Client: The target is an archaeal MPN domain-containing protein: MHGTSLDDRFCRNRIGLQKIIISESQKKILADHAVNEKPNESCAILFGTIDGQKTKVKEIFLTKNIDESPVNFTISNEQLIKCYKTAEEREMEVVGIFHSHPNSEAYPSDTDKKFMDSNPVVWVIYSGISNDFKAYVLESNILEVLIET

The starting minibinder is: RVSRLLLRIAAALERLLADPRFERGEAPEPPQVSGIPFILPPGRKSPRRAARELLEAIREEIRREAQ

Backbone model:
Amino acid sequence: MHGTSLDDRFCRNRIGLQKIIISESQKKILADHAVNEKPNESCAILFGTIDGQKTKVKEIFLTKNIDESPVNFTISNEQLIKCYKTAEEREMEVVGIFHSHPNSEAYPSDTDKKFMDSNPVVWVIYSGISNDFKAYVLESNILEVLIET
Amino acid sequence: RVSRLLLRIAAALERLLADPRFERGEAPEPPQVSGIPFILPPGRKSPRRAARELLEAIREEIRREAQ
Repeated sequence: MHGTSLDDRFCRNRIGLQKIIISESQKKILADHAVNEKPNESCAILFGTIDGQKTKVKEIFLTKNIDESPVNFTISNEQLIKCYKTAEEREMEVVGIFHSHPNSEAYPSDTDKKFMDSNPVVWVIYSGISNDFKAYVLESNILEVLIET
Repeated sequence: RVSRLLLRIAAALERLLADPRFERGEAPEPPQVSGIPFILPPGRKSPRRAARELLEAIREEIRREAQ
């Protein structure tokens, strides 16, 4: 693929453990958002940069879950368009999607997995039960992304 | 004045919606647009319906920007 190096390393370059850097202040913003929106799922879009297997969150765009539901979330087209325009203006990328599970573990639901398949960014989930964050990406399977602070 | 990113996303959505595999409910990963991850709005709608509605919303925004 890239010259002469053979197949096995190329196939694994995209599957290796990824990292997402989220500061303590950023975690607090997301956790507060999750608490404020209870009993509903909260959501946000994460802006930043991607450098190989390392993603850095630079800004958080808090969104409103228009479902107003404890078990589902929807980000509207209008909010997504604003996010794209903001990302372009600030020369950043959409690097992740955040949502919260007020009453379940921080693991993707079947509905989440459907949208992860269509949205190949890092998915950050906050659990209202465990009060913790987990991050995932969907390749062929759900892969955990390490959160560094 | 018109966002180049929105123009590129609209073109990518047009190609996705024209793909017979996507029309049949096969959900290929949406193509990326020039190094910026392209995403569909998460929600209850199918990916195909989400893509169609996003394209319509983007077209309306592009028209607004052109004024």

Consultant: Every structure and binding outcome here is a prediction, with no measurement behind it.

Client: The first mutant is Glu29Asp/Pro42Lys/Glu53Arg. In the binder's loops, Glu29 has no steady partner and Pro42 rests against target Phe73, Phe115 and Trp123. Binder Glu53, in helix 3, hydrogen-bonds through its backbone to target Asn77. How well does this mutant bind?

Consultant: Probably about as well as before, so the parent stays. Lys42 loses target Trp123 but gains a salt bridge to Asp112 and a backbone hydrogen bond to Thr74, while Arg53 only grazes target Asn77. Gains and losses may cancel.

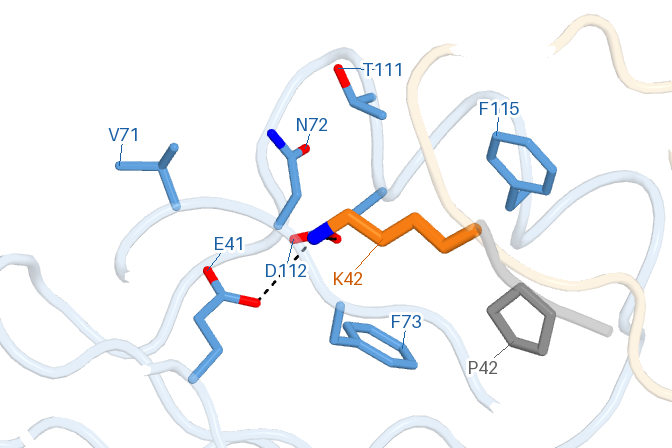
Pro42Lys near target Phe73, Asp112 and Phe115, with the old side chain gray, the new one orange and target residues blue. Throughout, dashed lines are the polar contacts of just the one model drawn; the text follows the consensus of the predictions, so the two can differ.

Client: How does Leu6Lys/Arg44Ala/Ile58Leu affect the favourability of binding? Binder Leu6, in helix 1, touches target Ile81, Tyr84 and Lys85. Loop residue Arg44 grazes target Asn72, and Ile58 in helix 3 meets target Ile81.

Consultant: Predicted favourability drops sharply. Leu58 still reaches target Ile81, but Lys6 trades hydrophobic contacts for a positive charge beside target Lys85, which loses its salt bridge with binder Glu65. Repulsion is a plausible cause, though not isolated.

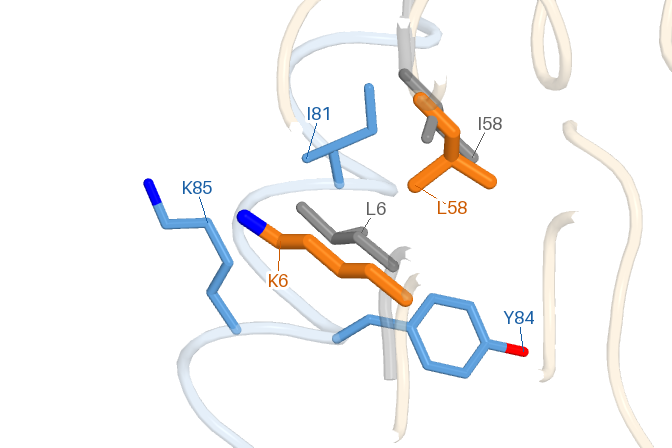
Leu6Lys and Ile58Leu beside target Ile81, Tyr84 and Lys85.

Client: Does Leu40Ile/Lys45Gly reduce binding? In the binder's loop, Leu40's backbone hydrogen-bonds to target Asn119, and Lys45 brushes target Phe115.

Consultant: No, predicted binding increases, and this becomes the parent. Both positions keep their contacts, which leaves the gain unexplained. A branched residue and a glycine might help the loop settle.

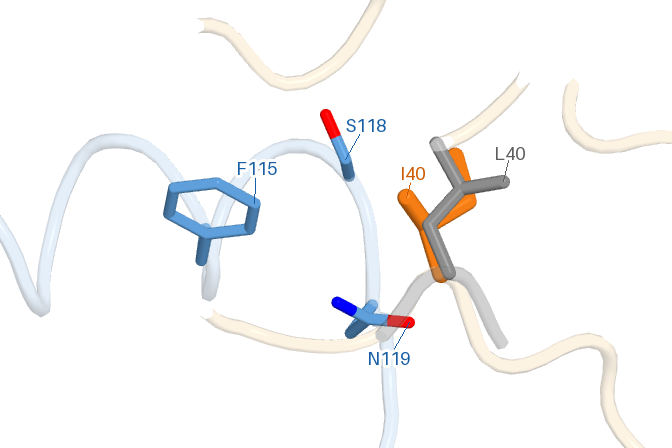
Leu40Ile near target Phe115, Ser118 and Asn119.

Client: Binder Pro28 lies in a loop with no lasting target contact. Does Pro28Val improve on the parent?

Consultant: No, predicted binding is on a par, and the parent stays. Val28 only skims target Asp117, probably too lightly to matter.

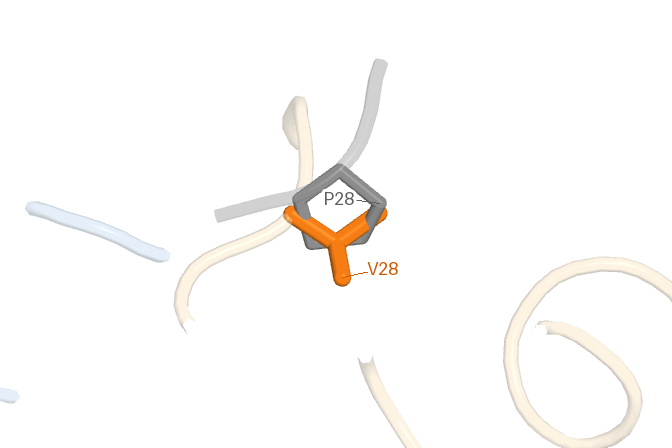
Pro28Val, with no target residue close enough to be drawn.

Client: Any benefit from Ile9Leu/Pro42Lys? Binder Ile9, in helix 1, leans on target Tyr84. Pro42 has its aromatic contacts and a backbone hydrogen bond with target Ile75.

Consultant: None, it is a predicted liability. Leu9 keeps target Tyr84. Lys42 again pairs with target Asp112, but loses Trp123 and the Ile75 bond. The earlier mutant containing Lys42 holds level, so the blame remains uncertain.

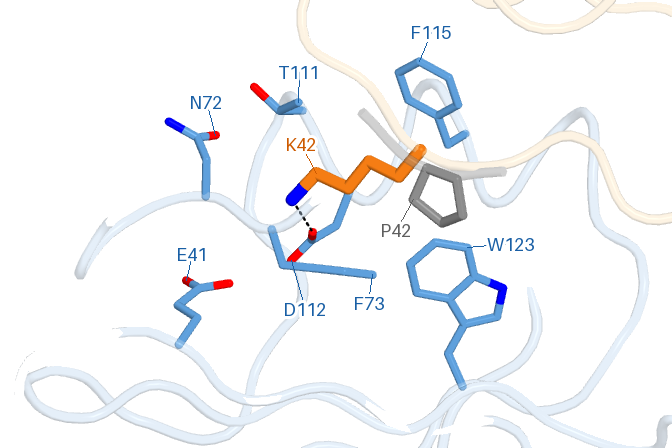
Pro42Lys among target Phe73, Asp112, Phe115 and Trp123.

Client: Is Arg4Asn/Glu53Asn likely to strengthen binding? Binder Arg4, in helix 1, just reaches target Glu88, and Glu53 has its backbone bond to target Asn77.

Consultant: No, it is probably neutral and isn't kept. Asn53 retains that bond, and Asn4 forms a backbone hydrogen bond to target Glu88. Neither needs a particular side chain, which may explain the tolerance.

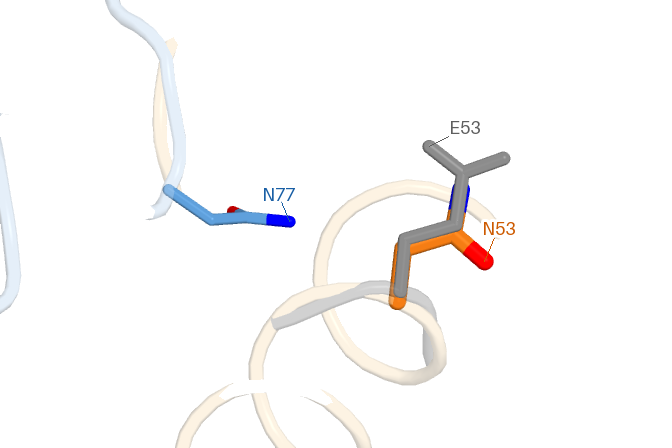
Glu53Asn beside target Asn77.

Client: Among the binder's loop residues, Ala27 touches target Asp117, while Ser34 and Ile36 have no steady partners. After Ala27Ser/Ser34Asn/Ile36Ser, how well does it bind?

Consultant: Probably better than before, making this the parent. Ser27 hydrogen-bonds to target Asp117 and Ser36 to target Glu93, while Asn34 stays unengaged. Small hydroxyl side chains plausibly suit these carboxylates, though no substitution can be credited alone.

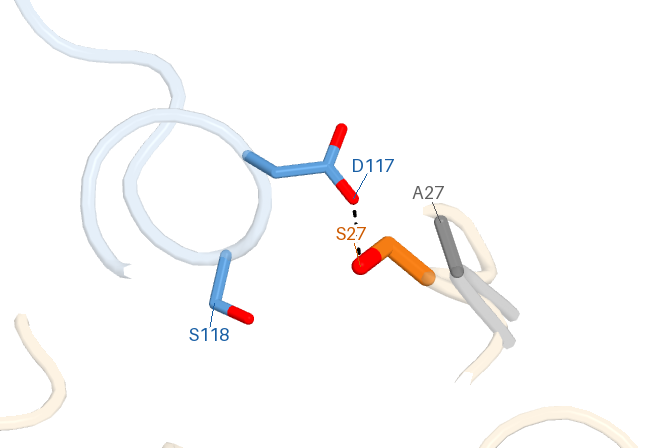
Ala27Ser near target Asp117 and Ser118.

Client: How does Leu5Gly/Ile39Val/Ile40Phe affect favourability? Binder Leu5, in helix 1, lies against target Tyr84 and Glu88. Loop residue Ile39 nestles among target Leu80, Val94 and Ile97, and Ile40's backbone bonds to target Asn119.

Consultant: It goes down in the prediction. Gly5 keeps only a backbone bond to target Glu88, which loses its bonds to binder Ser3 and Arg4. Val39 exchanges target Leu80 for Val121, and Phe40 reaches target Phe115 and Ser118. The lost packing may outweigh those additions.

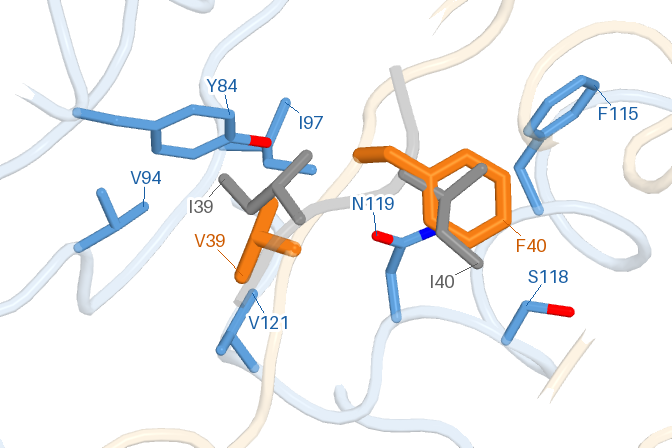
Ile39Val and Ile40Phe with target Tyr84, Val94, Ile97, Phe115 and Asn119.

Client: Does Leu5Met/Ala50Thr reduce binding? Binder Leu5 contacts target Tyr84 and Glu88, and Ala50 in helix 3 touches target Phe115.

Consultant: Yes, it is predicted to. Both replacements keep those partners, so their contacts don't explain it. Binder Pro42 does lose its backbone bond with target Ile75, perhaps reflecting a shifted loop.

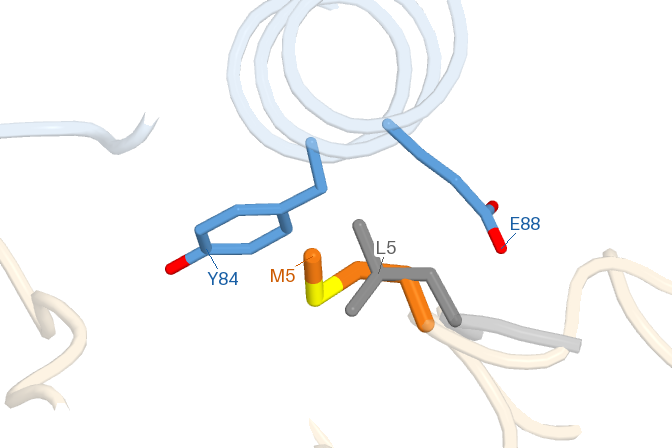
Leu5Met against target Tyr84 and Glu88.

Client: Binder Glu29 now sits at the edge of contact with target Arg9. Does Glu29Arg improve on the parent?

Consultant: Yes, predicted binding improves, and this is the new parent. Arg29 lies against target Pro120 and binder Pro30 gains target Ser118, although Ser27 loses its hydrogen bond to target Asp117. The long side chain probably adds packing that neither glutamate nor aspartate provides.

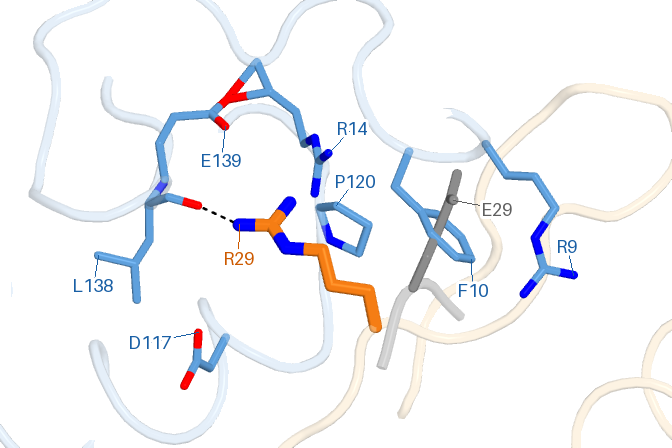
Glu29Arg near target Arg9, Asp117, Pro120 and Glu139.

Client: Any benefit from Glu61Lys? Binder Glu61, in helix 3, touches target Ile81 and forms a salt bridge with target Lys85.

Consultant: None, the model makes it a liability. Lys61 keeps target Ile81 but loses the bridge, and the binder's N-terminal hydrogen bonds to target Glu88 disappear. A new bridge from binder Arg8 to Glu88 evidently doesn't compensate. Target Lys85 seems to favor an acidic neighbour.

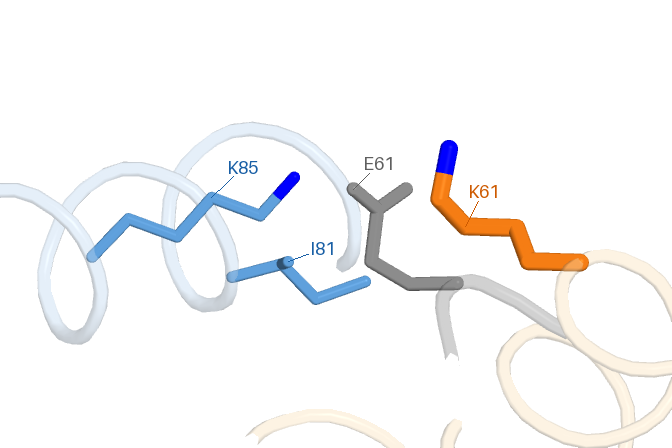
Glu61Lys beside target Ile81 and Lys85.

Client: Is Glu61Asp, at that same position facing target Ile81 and Lys85, likely to strengthen binding?

Consultant: No, it is probably neutral, so Glu61 stays. Asp61 preserves both the contact and the salt bridge. Taken with the lysine result, this suggests charge matters more than length here.

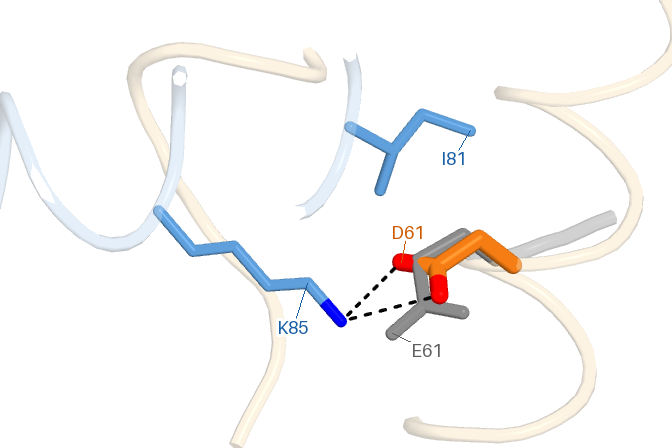
Glu61Asp beside target Ile81 and Lys85.

Client: Binder Pro42 now touches target Ile97 as well as the aromatic rings. Glu53's backbone bonds to target Asn77, which Ala57 in helix 3 also touches. After Pro42Arg/Glu53Leu/Ala57Gly, how well does it bind?

Consultant: Probably less well than before. Arg42 bridges to target Asp112 and keeps the aromatic contacts, but loses Ile97 and the Ile75 backbone bond. Leu53 keeps its bond, while Gly57 lets go of target Asn77. Lost packing, or a helix loosened by glycine, could be responsible.

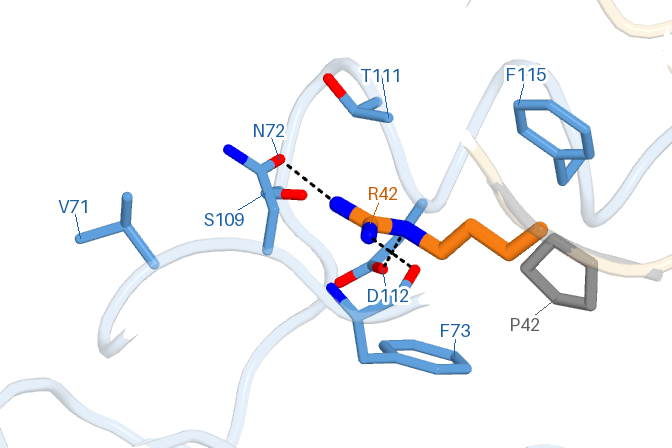
Pro42Arg among target Asn72, Phe73, Asp112 and Phe115.

Client: How does Ile40Met/Ala57Asn affect favourability? Binder Ile40 has its backbone bond to target Asn119, and Ala57 sits against target Asn77.

Consultant: The predicted fall is large. Those contacts persist and Met40 adds target Ser118, but binder Ile39 and Leu54 both lose target Leu80. Either substitution might be prying the hydrophobic centre apart.

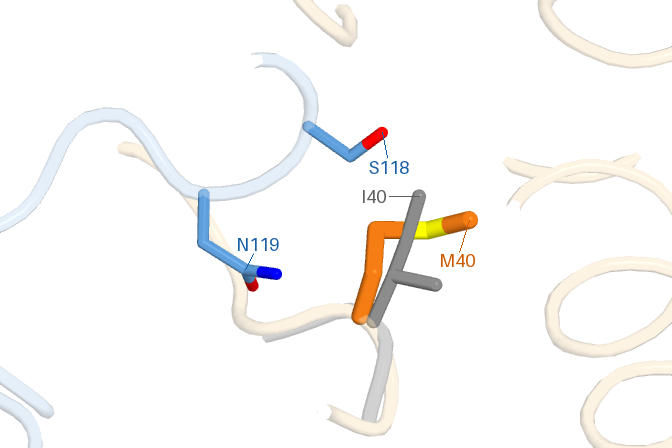
Ile40Met near target Ser118 and Asn119.

Client: Does Phe38Tyr/Ile39Tyr/Arg44Tyr reduce binding? In the binder's loop, Phe38 skims target Tyr84 and Asn119, Ile39 sits among target Leu80, Val94, Ile97 and Val121, and Arg44 now bridges to target Asp67.

Consultant: Yes, predicted binding is much weaker. Tyr38 changes little. Tyr39 reaches target Asn119 and Trp123 but loses both valines, and Tyr44 gives up the salt bridge. A bulky polar ring may fit this aliphatic pocket poorly, though the lost bridge could also contribute.

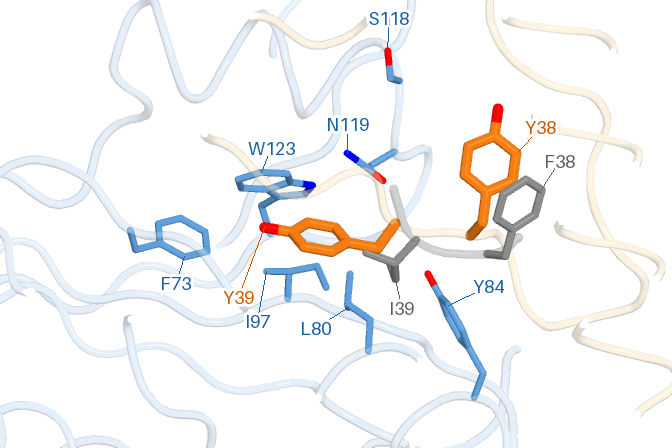
Ile39Tyr and Phe38Tyr with target Leu80, Tyr84, Ile97, Asn119 and Trp123.

Client: Binder Phe22, in helix 2, has no steady target contact, and Ser27 touches target Asp117. Does Phe22Ile/Ser27Arg improve on the parent?

Consultant: No, predicted binding declines. Arg27 forms a salt bridge with target Asp117 and touches Lys114, but binder Ser36 loses its hydrogen bond to target Glu93. Ile22 stays off the target and might disturb the binder's own fold. The contacts don't settle the cause.

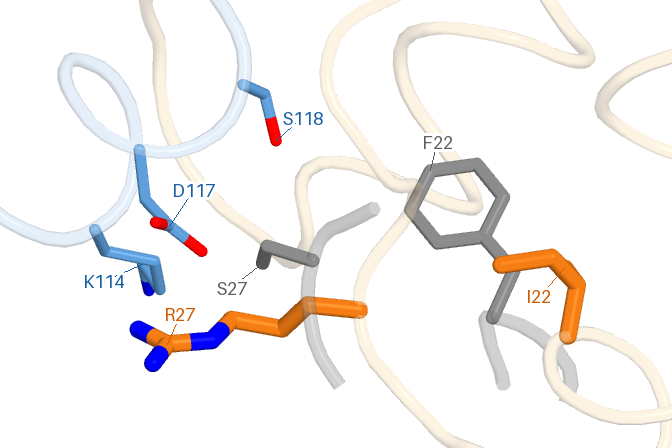
Ser27Arg and Phe22Ile, with target Lys114, Asp117 and Ser118.

Client: Any benefit from Glu53Leu alone? Binder Glu53 meets target Asn77 through its backbone hydrogen bond.

Consultant: No predicted benefit and no harm, so the parent stays. Leu53 keeps the bond, which needs no particular side chain. That points to Pro42Arg, Ala57Gly or both as the source of the earlier decline.

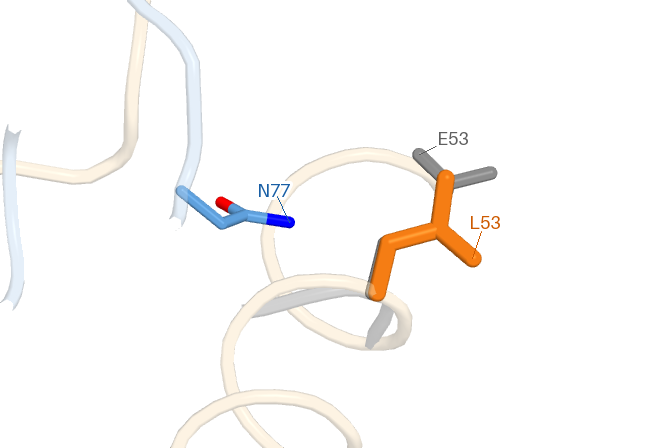
Glu53Leu beside target Asn77.

Client: Which design is best overall?

Consultant: The one combining Leu40Ile/Lys45Gly, Ala27Ser/Ser34Asn/Ile36Ser and Glu29Arg. It has a confidently modelled interface and is predicted to bind far better than the start. Its sequence is: RVSRLLLRIAAALERLLADPRFERGESPRPPQVNGSPFIIPPGRGSPRRAARELLEAIREEIRREAQ

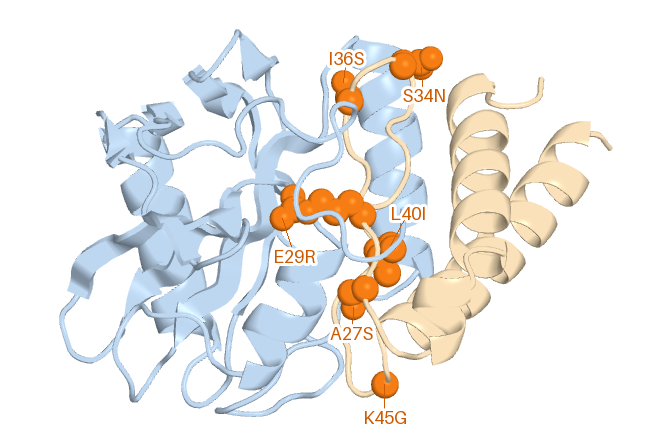
The final complex, with the target pale blue, the binder pale orange and side chains that differ from the start as orange spheres.

Client: What does this target want from a binder?

Consultant: The predictions favor a close-fitting hydrophobic centre. Binder Ile39 fills the patch at target Leu80, Val94, Ile97 and Val121, and Pro42 meets target Phe73, Phe115 and Trp123. Binder Leu5, Leu6, Ile9, Leu54 and Ile58 supply aliphatic side chains along target Leu80, Ile81 and Tyr84, with small Ala57 against Asn77. Backbone hydrogen bonds from binder positions 39, 40 and 42 appear to hold the loop in place.

Around that centre, they favor an acid at binder position 61 facing target Lys85, and arginine at 29 against target Pro120. Serines at binder positions 27 and 36, Ile40 and Gly45 belong to favorable combinations, while position 53 tolerates varied side chains.

They disfavor more positive charge near target Lys85. With less certainty, since these substitutions come in groups, they also disfavor tyrosine at binder position 39 and replacing Leu5, Ile40 or Ala57. Trading binder Pro42 for a salt bridge to target Asp112 brings no predicted gain in any mutant that does so.